# Fitting a minibinder to a jujube invertase inhibitor

How does a small protein hold on to a helical surface that is both acidic and greasy? This site on the invertase inhibitor of Ziziphus jujuba sets aspartates and glutamates beside leucines, alanines and a tryptophan. Covering nonpolar groups is generally favorable, but stripping water from a charge is costly unless a partner compensates. A 68-residue helical minibinder has to meet both demands.

Target sequence: MKPVIISLFLSSLCFLSCSSQSVFANESNATGTNLIETACQHAGQRDLCVTTLEADPNTHDADMLGLALIALRLASSNASDISEHAKLLFKDTTLEPTIQDGYGECLDHYLDAAEQLDDSIAALLTKAYKDVEVWVKVAISDADQCESALKGKEPAMVEKNQIFRQLCNNVLAIVKVLAEK

Starting binder: QSEAERVRRAEERFQRLLPRVEKFPDPEALRFLFEYFVERVFRYLRRGRRDGAEAYARLLRVIEERLQ

Predicted starting complex, target first:
């Protein structure tokens, strides 16, 4: 690892908050609401897709690619949060051993899901929409396997898995719109 | 699923991404990817995921060369 990369780490942290968002939000559309409804047209839970995107402040200036990027970042962040939750419960020795072990499997699955979704951001921005579809579906499978590992016994995790799958399905819906163009 | 399997799958994805990033013409997209994955490297290092950090450092070197 070269010192140049370490220097770029430090300087680039400032740039993430200042420059990258504005670049992808430059194209003005007639209304963000109409674009979000178009983005969500293939979502299985269309109202939830619309609500999720409308809650993010960056959607009002986003084009369709920007909406897909926001959806991917939301899903990736959610997977990371679930992995941290699973990590804590995996280490909680007051839980039954089989439940602890199930959270260990969920931790591994959600670490994989976050990586699939981060790599999907690179695929999205290089217009490799087929790769986005494939890798987001792997992330959905990770949530299914986490739920299986806990045998559906942890209602709070069943709910987290459902929310995560919905976020992933939003990405797939928007990417379908992008691929049709 | 094991760490080794996760690392193997990540390498397969990297090998698909690398030629696309090497050839992608839009410097604004490349700069966003650079900044995004710098943040990810820090996150992986905080979590003790040296393998993930090293994988993304390779991608960052490719992007950095393209932005030079």
């Amino acid at each position: 690892m070269k010192p140049v990369i370490i220097s770029l780490f430090l300087s680039s942290l400032c740039f993430l908050s200042c420059s990258s968002q504005s670049v992808f939000a430059n194209e003005s559309n007639a209304t963000g609401t109409n674009l979000i409804e178009t983005a969500c047209q293939h979502a299985g839970q269309r109202d939830l897709c619309v609500t999720t995107l409308e809650a993010d402040p960056n959607t009002h200036d986003a084009d369709m690619l920007g909406l897909a990027l926001i959806a991917l970042r939301l899903a990736s962040s959610n997977a990371s949060d679930i992995s941290e939750h699973a990590k804590l419960l995996f280490k909680d020795t007051t839980l039954e051993p089989t439940i602890q072990d199930g959270y260990g499997e969920c931790l591994d699955h959600y670490l994989d899901a976050a990586e699939q979704l981060d790599d999907s951001i690179a695929a999205l921005l290089t217009k490799a929409y087929k790769d986005v579809e494939v890798w987001v579906k792997v992330a959905i499978s990770d949530a299914d396997q986490c739920e299986s590992a806990l045998k559906g016994k942890e209602p709070a995790m069943v709910e987290k898995n459902q929310i995560f799958r919905q976020l992933c399905n939003n990405v797939l819906a928007i990417v379908k719109v992008l691929a049709e163009k | 699923q094991s760490e080794a399997e996760r690392v193997r799958r990540a390498e397969e994805r990297f090998q698909r991404l690398l030629p696309r990033v090497e050839k992608f013409p839009d410097p604004e997209a490349l700069r966003f990817l650079f900044e995004y994955f710098v943040e990810r490297v820090f996150r992986y290092l905080r979590r003790g995921r040296r393998d993930g950090a090293e994988a993304y450092a390779r991608l960052l070197r490719v992007i950095e060369e393209r932005l030079q």

All structures and binding outcomes here come from prediction, not experiment. Each round makes one or more replacements in the parent sequence, meaning the best binder so far, and is judged against it.

## Round 1: R6V

What happens when Arg6, in the binder's first helix, becomes valine? Computed binding stays about level. Arg6 lies against target Leu111 and Asp112, whereas the shorter valine makes no lasting contact. The binder shifts, its Arg47 gaining a salt bridge to target Glu115 and its Tyr44 losing a hydrogen bond to target Asp118. These changes may offset one another. The parent sequence is kept.

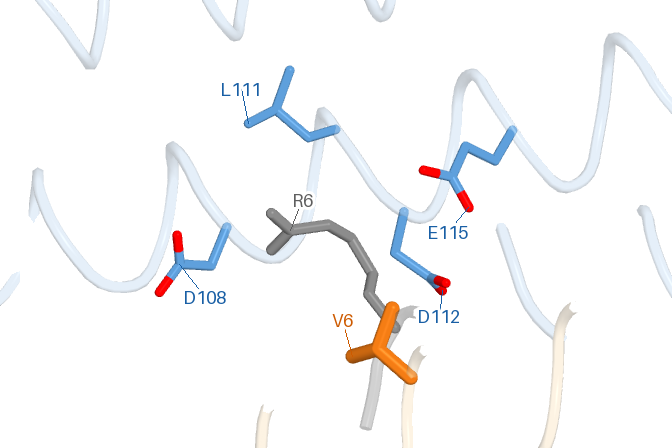
R6V near target Asp108, Leu111, Asp112 and Glu115, with the old side chain gray, the new one orange and target residues blue. In every panel, a dashed line is a polar contact in that particular model; a bond that most other predictions lack is treated as absent in the text.

## Round 2: R13Y

How does tyrosine fare in place of Arg13, further along that helix? The modelled interaction gets much weaker. Arg13 forms salt bridges with target Glu115 and Asp119 while resting against Gln116 and Trp135. With tyrosine, the binder cannot be placed reliably, so there are no new contacts to read. Losing a positive charge between acidic side chains is the likely cause, and Arg13 stays.

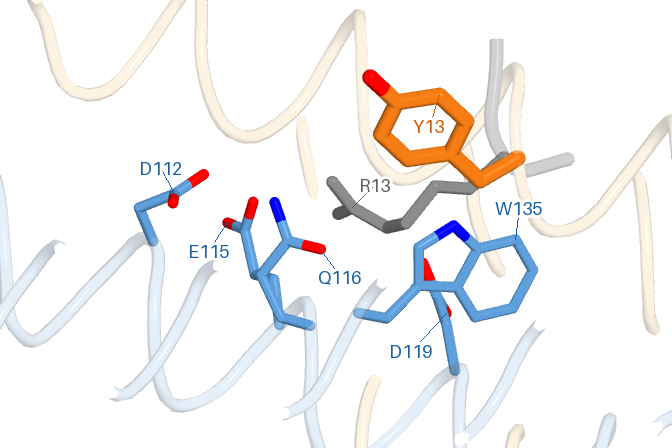
R13Y laid onto the earlier pose, with target Glu115, Gln116, Asp119 and Trp135.

## Round 3: F42A

What follows from trimming Phe42, in the binder's second helix, to alanine? Computed binding hardly moves. Neither side chain touches the target consistently, which probably explains the tolerance, although binder Tyr36 stops packing against target Asp118. The replacement is not adopted.

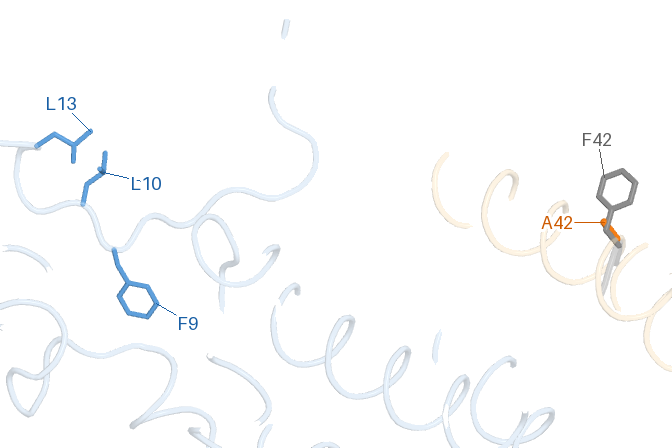
F42A with target Phe9, Leu10 and Leu13.

## Round 4: E35D

Does shortening Glu35 to aspartate matter? The modelled interaction is essentially unchanged. This second-helix position keeps its negative charge and has no stable target partner in either form, so the interface has little reason to respond. Glu35 remains.

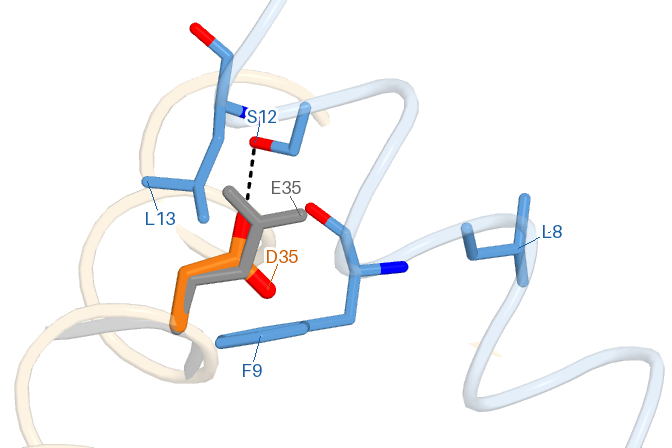
E35D, with the old binder laid onto the new pose, beside target Leu8, Phe9, Ser12 and Leu13.

## Round 5: R20D

What does reversing the charge of the first helix's Arg20 do? Computed binding goes down. The arginine hydrogen-bonds to the backbone of target Thr126 and leans on Ala128. Aspartate touches Thr126 but loses the hydrogen bond and sits close to target Asp131, and the pose shifts. Repulsion between the acids plausibly contributes, so the parent sequence's arginine seems better suited here, and it stays.

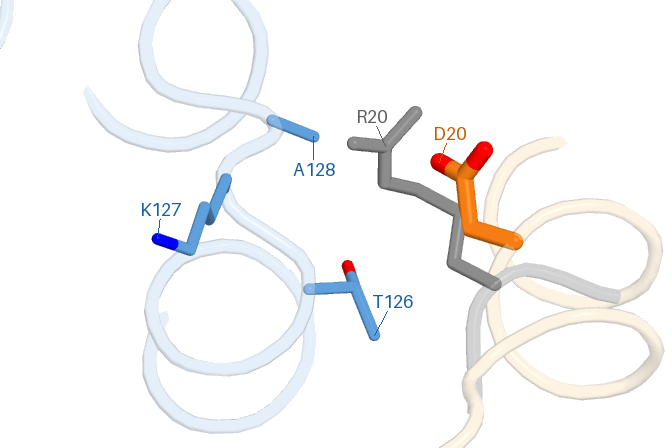
R20D beside target Thr126, Lys127 and Ala128.

## Round 6: R13E, F32I, F37D and R49Y

How do these replacements behave together? The modelled interaction becomes far weaker, and the set is dropped. The binder takes a different pose, in which Glu13 faces the like charge of target Glu115 where arginine made salt bridges. In the second helix, Ile32 contacts target Ala122 and Leu125 instead of Leu69 and Leu125, and Asp37 loses the phenylalanine's packing on Asp118 and Ala122. In the following loop, Tyr49 trades a salt bridge with target Glu115 for a hydrogen bond to Glu84 and contact with Lys87 and Leu111. Round 2 makes position 13 a suspect, but no single replacement can be blamed.

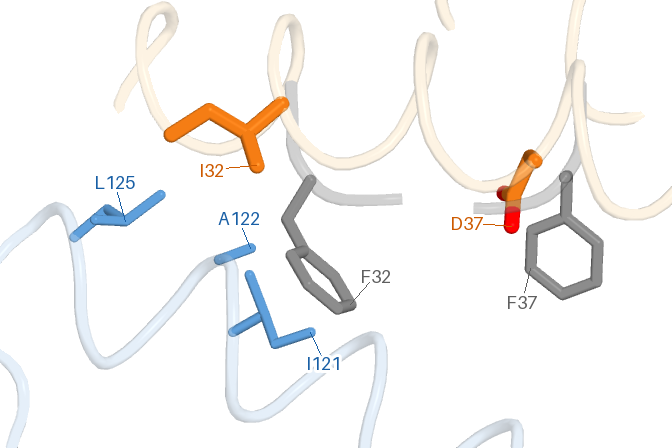
F32I and F37D, with the old binder laid onto the new pose, near target Ile121, Ala122 and Leu125.

## Round 7: F32Y

What is the effect of adding a hydroxyl to binder Phe32? Computed binding goes up. Tyrosine keeps the ring's contacts with target Leu69 and Leu125, and also packs against and hydrogen-bonds to Arg73. It probably suits this spot because the ring covers the leucines while the hydroxyl meets a polar neighbor. F32Y enters the parent sequence.

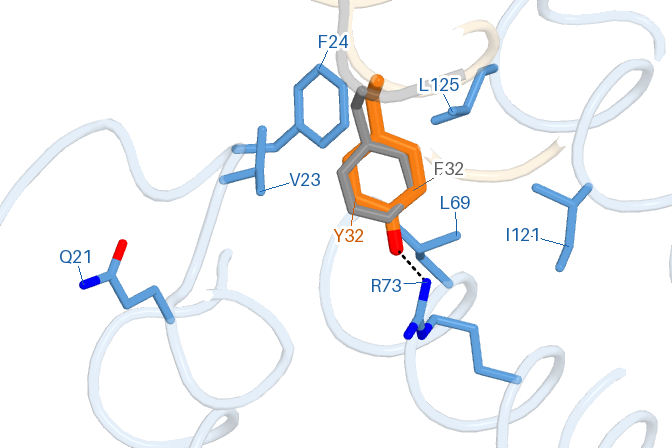
F32Y among target Leu69, Arg73, Ile121 and Leu125.

## Round 8: R20K

Can lysine stand in for binder Arg20? There is no appreciable change in computed binding. Lysine gives up the hydrogen bond to the target's Thr126 backbone, still touches Ala128 and forms a salt bridge with Asp131. Elsewhere, binder Tyr56 loses its packing on target Asp119. Taken with round 5, this suggests that charge matters more here than the particular bond. Arg20 is retained.

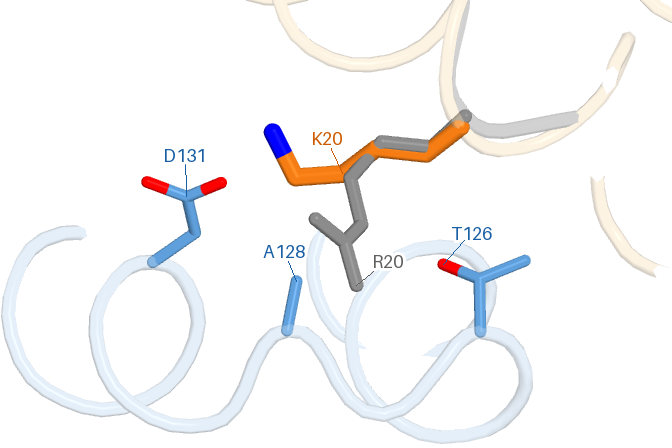
R20K, with the old binder laid onto the new pose, near target Thr126, Ala128 and Asp131.

## Round 9: V21I

What comes of enlarging Val21, in the first helix, to isoleucine? The modelled interaction gets stronger. Both side chains only graze target Thr126, so the contacts do not explain the gain. Better packing within the binder is one untested possibility. V21I is carried forward.

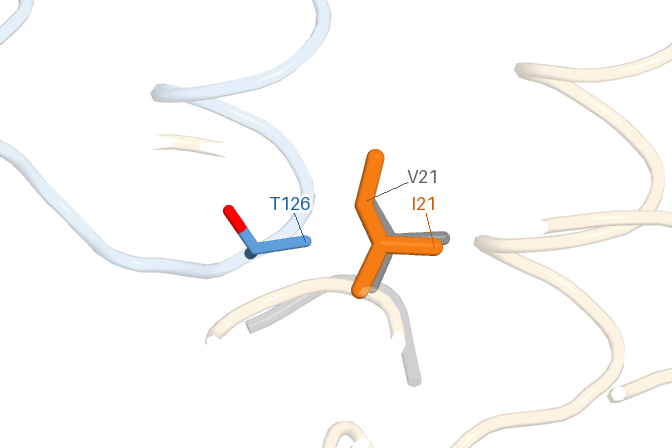
V21I beside target Thr126.

## Round 10: E28S, F37A, E39L and R40F

How does the binder respond to these replacements along its second helix? Computed binding rises, and all four join the parent sequence. Phe40 packs against target Asp118 and Ile121, giving up the arginine's salt bridge with Asp118. Ala37 loses the phenylalanine's contacts with Asp118 and Ala122. Position 28 has no regular target contact before or after, and Leu39 drops the glutamate's faint touch on target Arg73.

The pose also shifts. Binder Arg6 exchanges a salt bridge with target Glu115 for one with Asp108, Arg9 gains one with Asp142, and Arg20 adds a hydrogen bond to the Lys127 backbone. Binder Leu17 and Phe24 lose contact with target Asp119 and Leu125, respectively. Moving the aromatic bulk may let the helices seat better, but the credit belongs to the set.

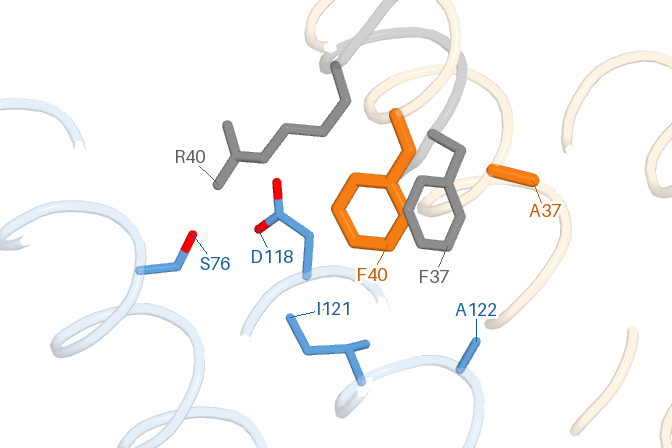
R40F and F37A with target Ser76, Asp118, Ile121 and Ala122.

## Round 11: L39I

Does isoleucine differ from leucine at binder position 39? The modelled interaction holds at about the same strength. Neither isomer keeps up a contact with the target, so moving the branch point presumably matters little. Leu39 stays.

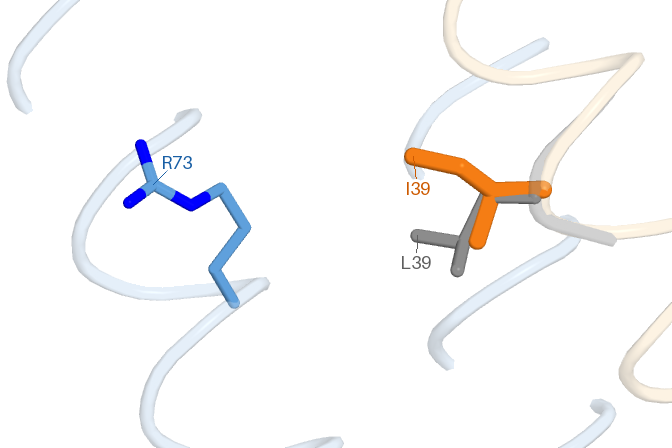
L39I near target Arg73.

## Round 12: R20K

What does lysine at position 20 do in the current parent sequence? Computed binding is about the same. Arg20 now hydrogen-bonds to the backbones of target Thr126 and Lys127. Lysine loses those bonds but keeps the contact with Ala128 and again pairs with Asp131, which seems a fair exchange. The arginine is kept.

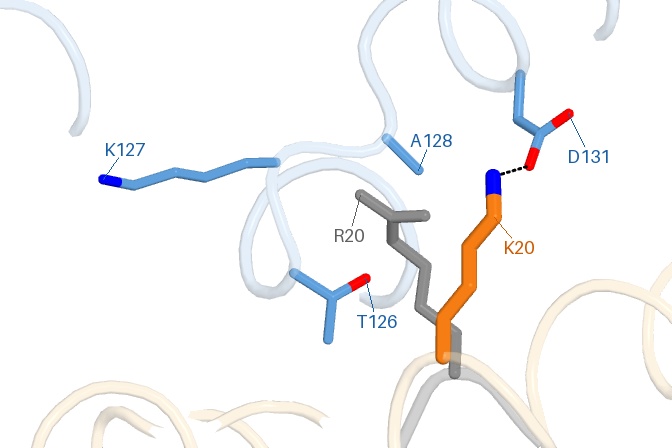
R20K with target Thr126, Lys127, Ala128 and Asp131.

## Round 13: L17I

What if Leu17, in the first helix, becomes isoleucine? The modelled interaction neither strengthens nor weakens noticeably. Both side chains pack against target Ala122 and Trp135, with isoleucine touching Asp119 in place of Ala123. Binder Arg20 swaps its backbone hydrogen bonds for a salt bridge with target Asp131, and binder Tyr36 leaves target Leu125. Either aliphatic shape appears to cover this nonpolar patch, and Leu17 remains.

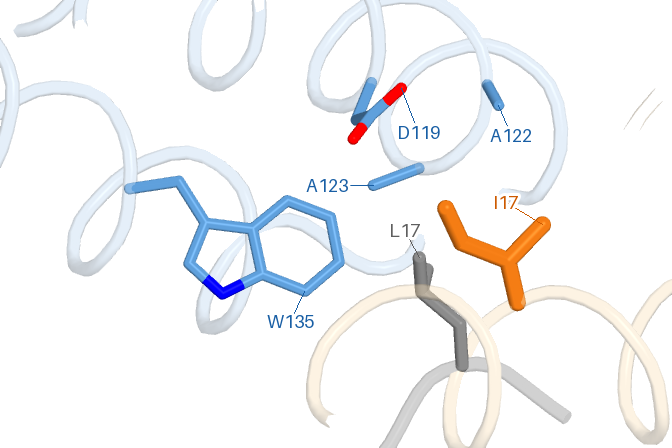
L17I against target Asp119, Ala122, Ala123 and Trp135.

## Round 14: R9Y

How does tyrosine do in place of the first helix's Arg9? Computed binding shows little change. Salt bridges with target Asp112 and Asp142 disappear, and the ring merely brushes Asp112 and Gln116. The contacts do not explain why this costs so little, though salt bridges exposed to water often contribute only modestly. The replacement is set aside.

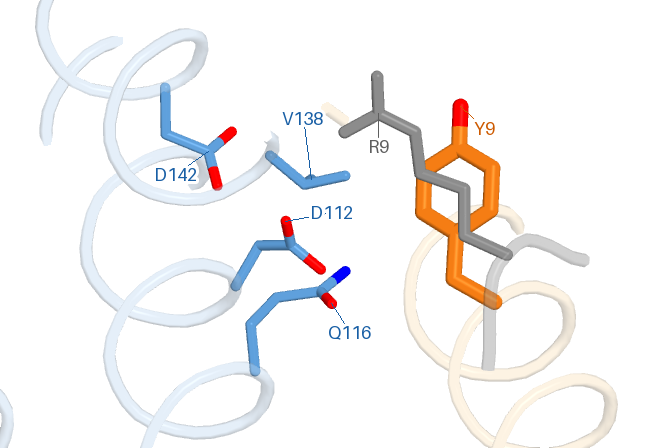
R9Y near target Asp112, Gln116, Val138 and Asp142.

## Round 15: Y36Q

What results from exchanging the second helix's Tyr36 for glutamine? The modelled interaction stays roughly as it is. Tyrosine covers target Leu69, Arg73, Ile121 and Leu125 and hydrogen-bonds to Arg73, while glutamine only skims Ile121 and Leu125. Binder Arg47 also loses its hydrogen bond to target Ser80. Binder Tyr32 picks up contact with Leu69, which may partly compensate. Tyr36 is retained.

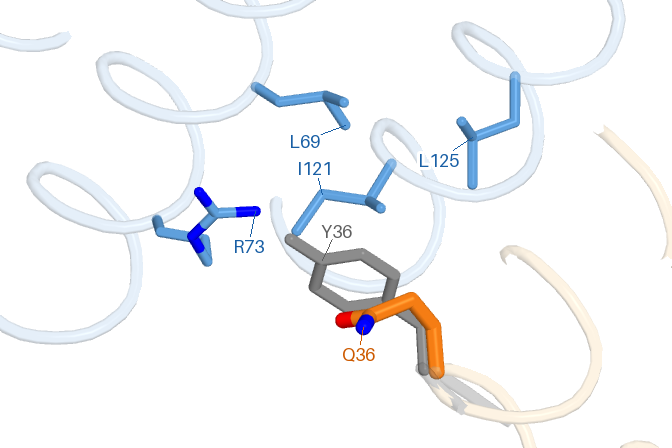
Y36Q among target Leu69, Arg73, Ile121 and Leu125.

## What the target wants from a binder

The best design is the one from round 10, carrying V21I, E28S, F32Y, F37A, E39L and R40F. Its computed binding is far above that of the starting binder, and its interface is predicted with confidence.

Final binder: QSEAERVRRAEERFQRLLPRIEKFPDPSALRYLFEYAVLFVFRYLRRGRRDGAEAYARLLRVIEERLQ

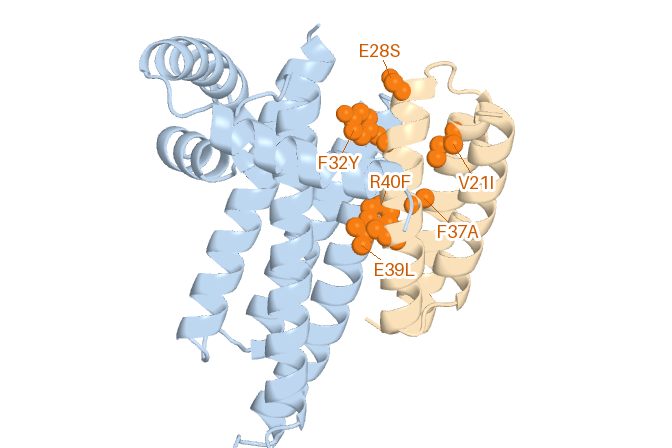
The final complex, with the target pale blue, the binder pale orange and side chains that differ from the start shown as orange spheres.

The predictions favor positive charges facing the target's acids. The clearest case is binder Arg13, between target Glu115 and Asp119. Position 20 accepts arginine or lysine near the target's Thr126 and Asp131. Binder Arg16, Arg43, Arg47 and Arg49 also form salt bridges, and Tyr44 and Tyr56 hydrogen-bond to target Asp119, though none is tested alone. Arg6 and Arg9 can each be replaced at little predicted cost.

For the nonpolar surface, the models favor leucine or isoleucine at binder position 17, against target Ala122 and Trp135, and tyrosine at 32, beside target Leu125. Binder Leu33, Tyr36 and Phe40 extend that cover across target Leu125 and Ile121, although position 36 tolerates glutamine. Ile21 is preferred over valine for reasons that remain unclear, and Phe40 is supported only together with Ser28, Ala37 and Leu39.

Above all, the predictions argue against giving up the positive charge at binder position 13 or putting an acid at position 20, where this target presents negative charges of its own.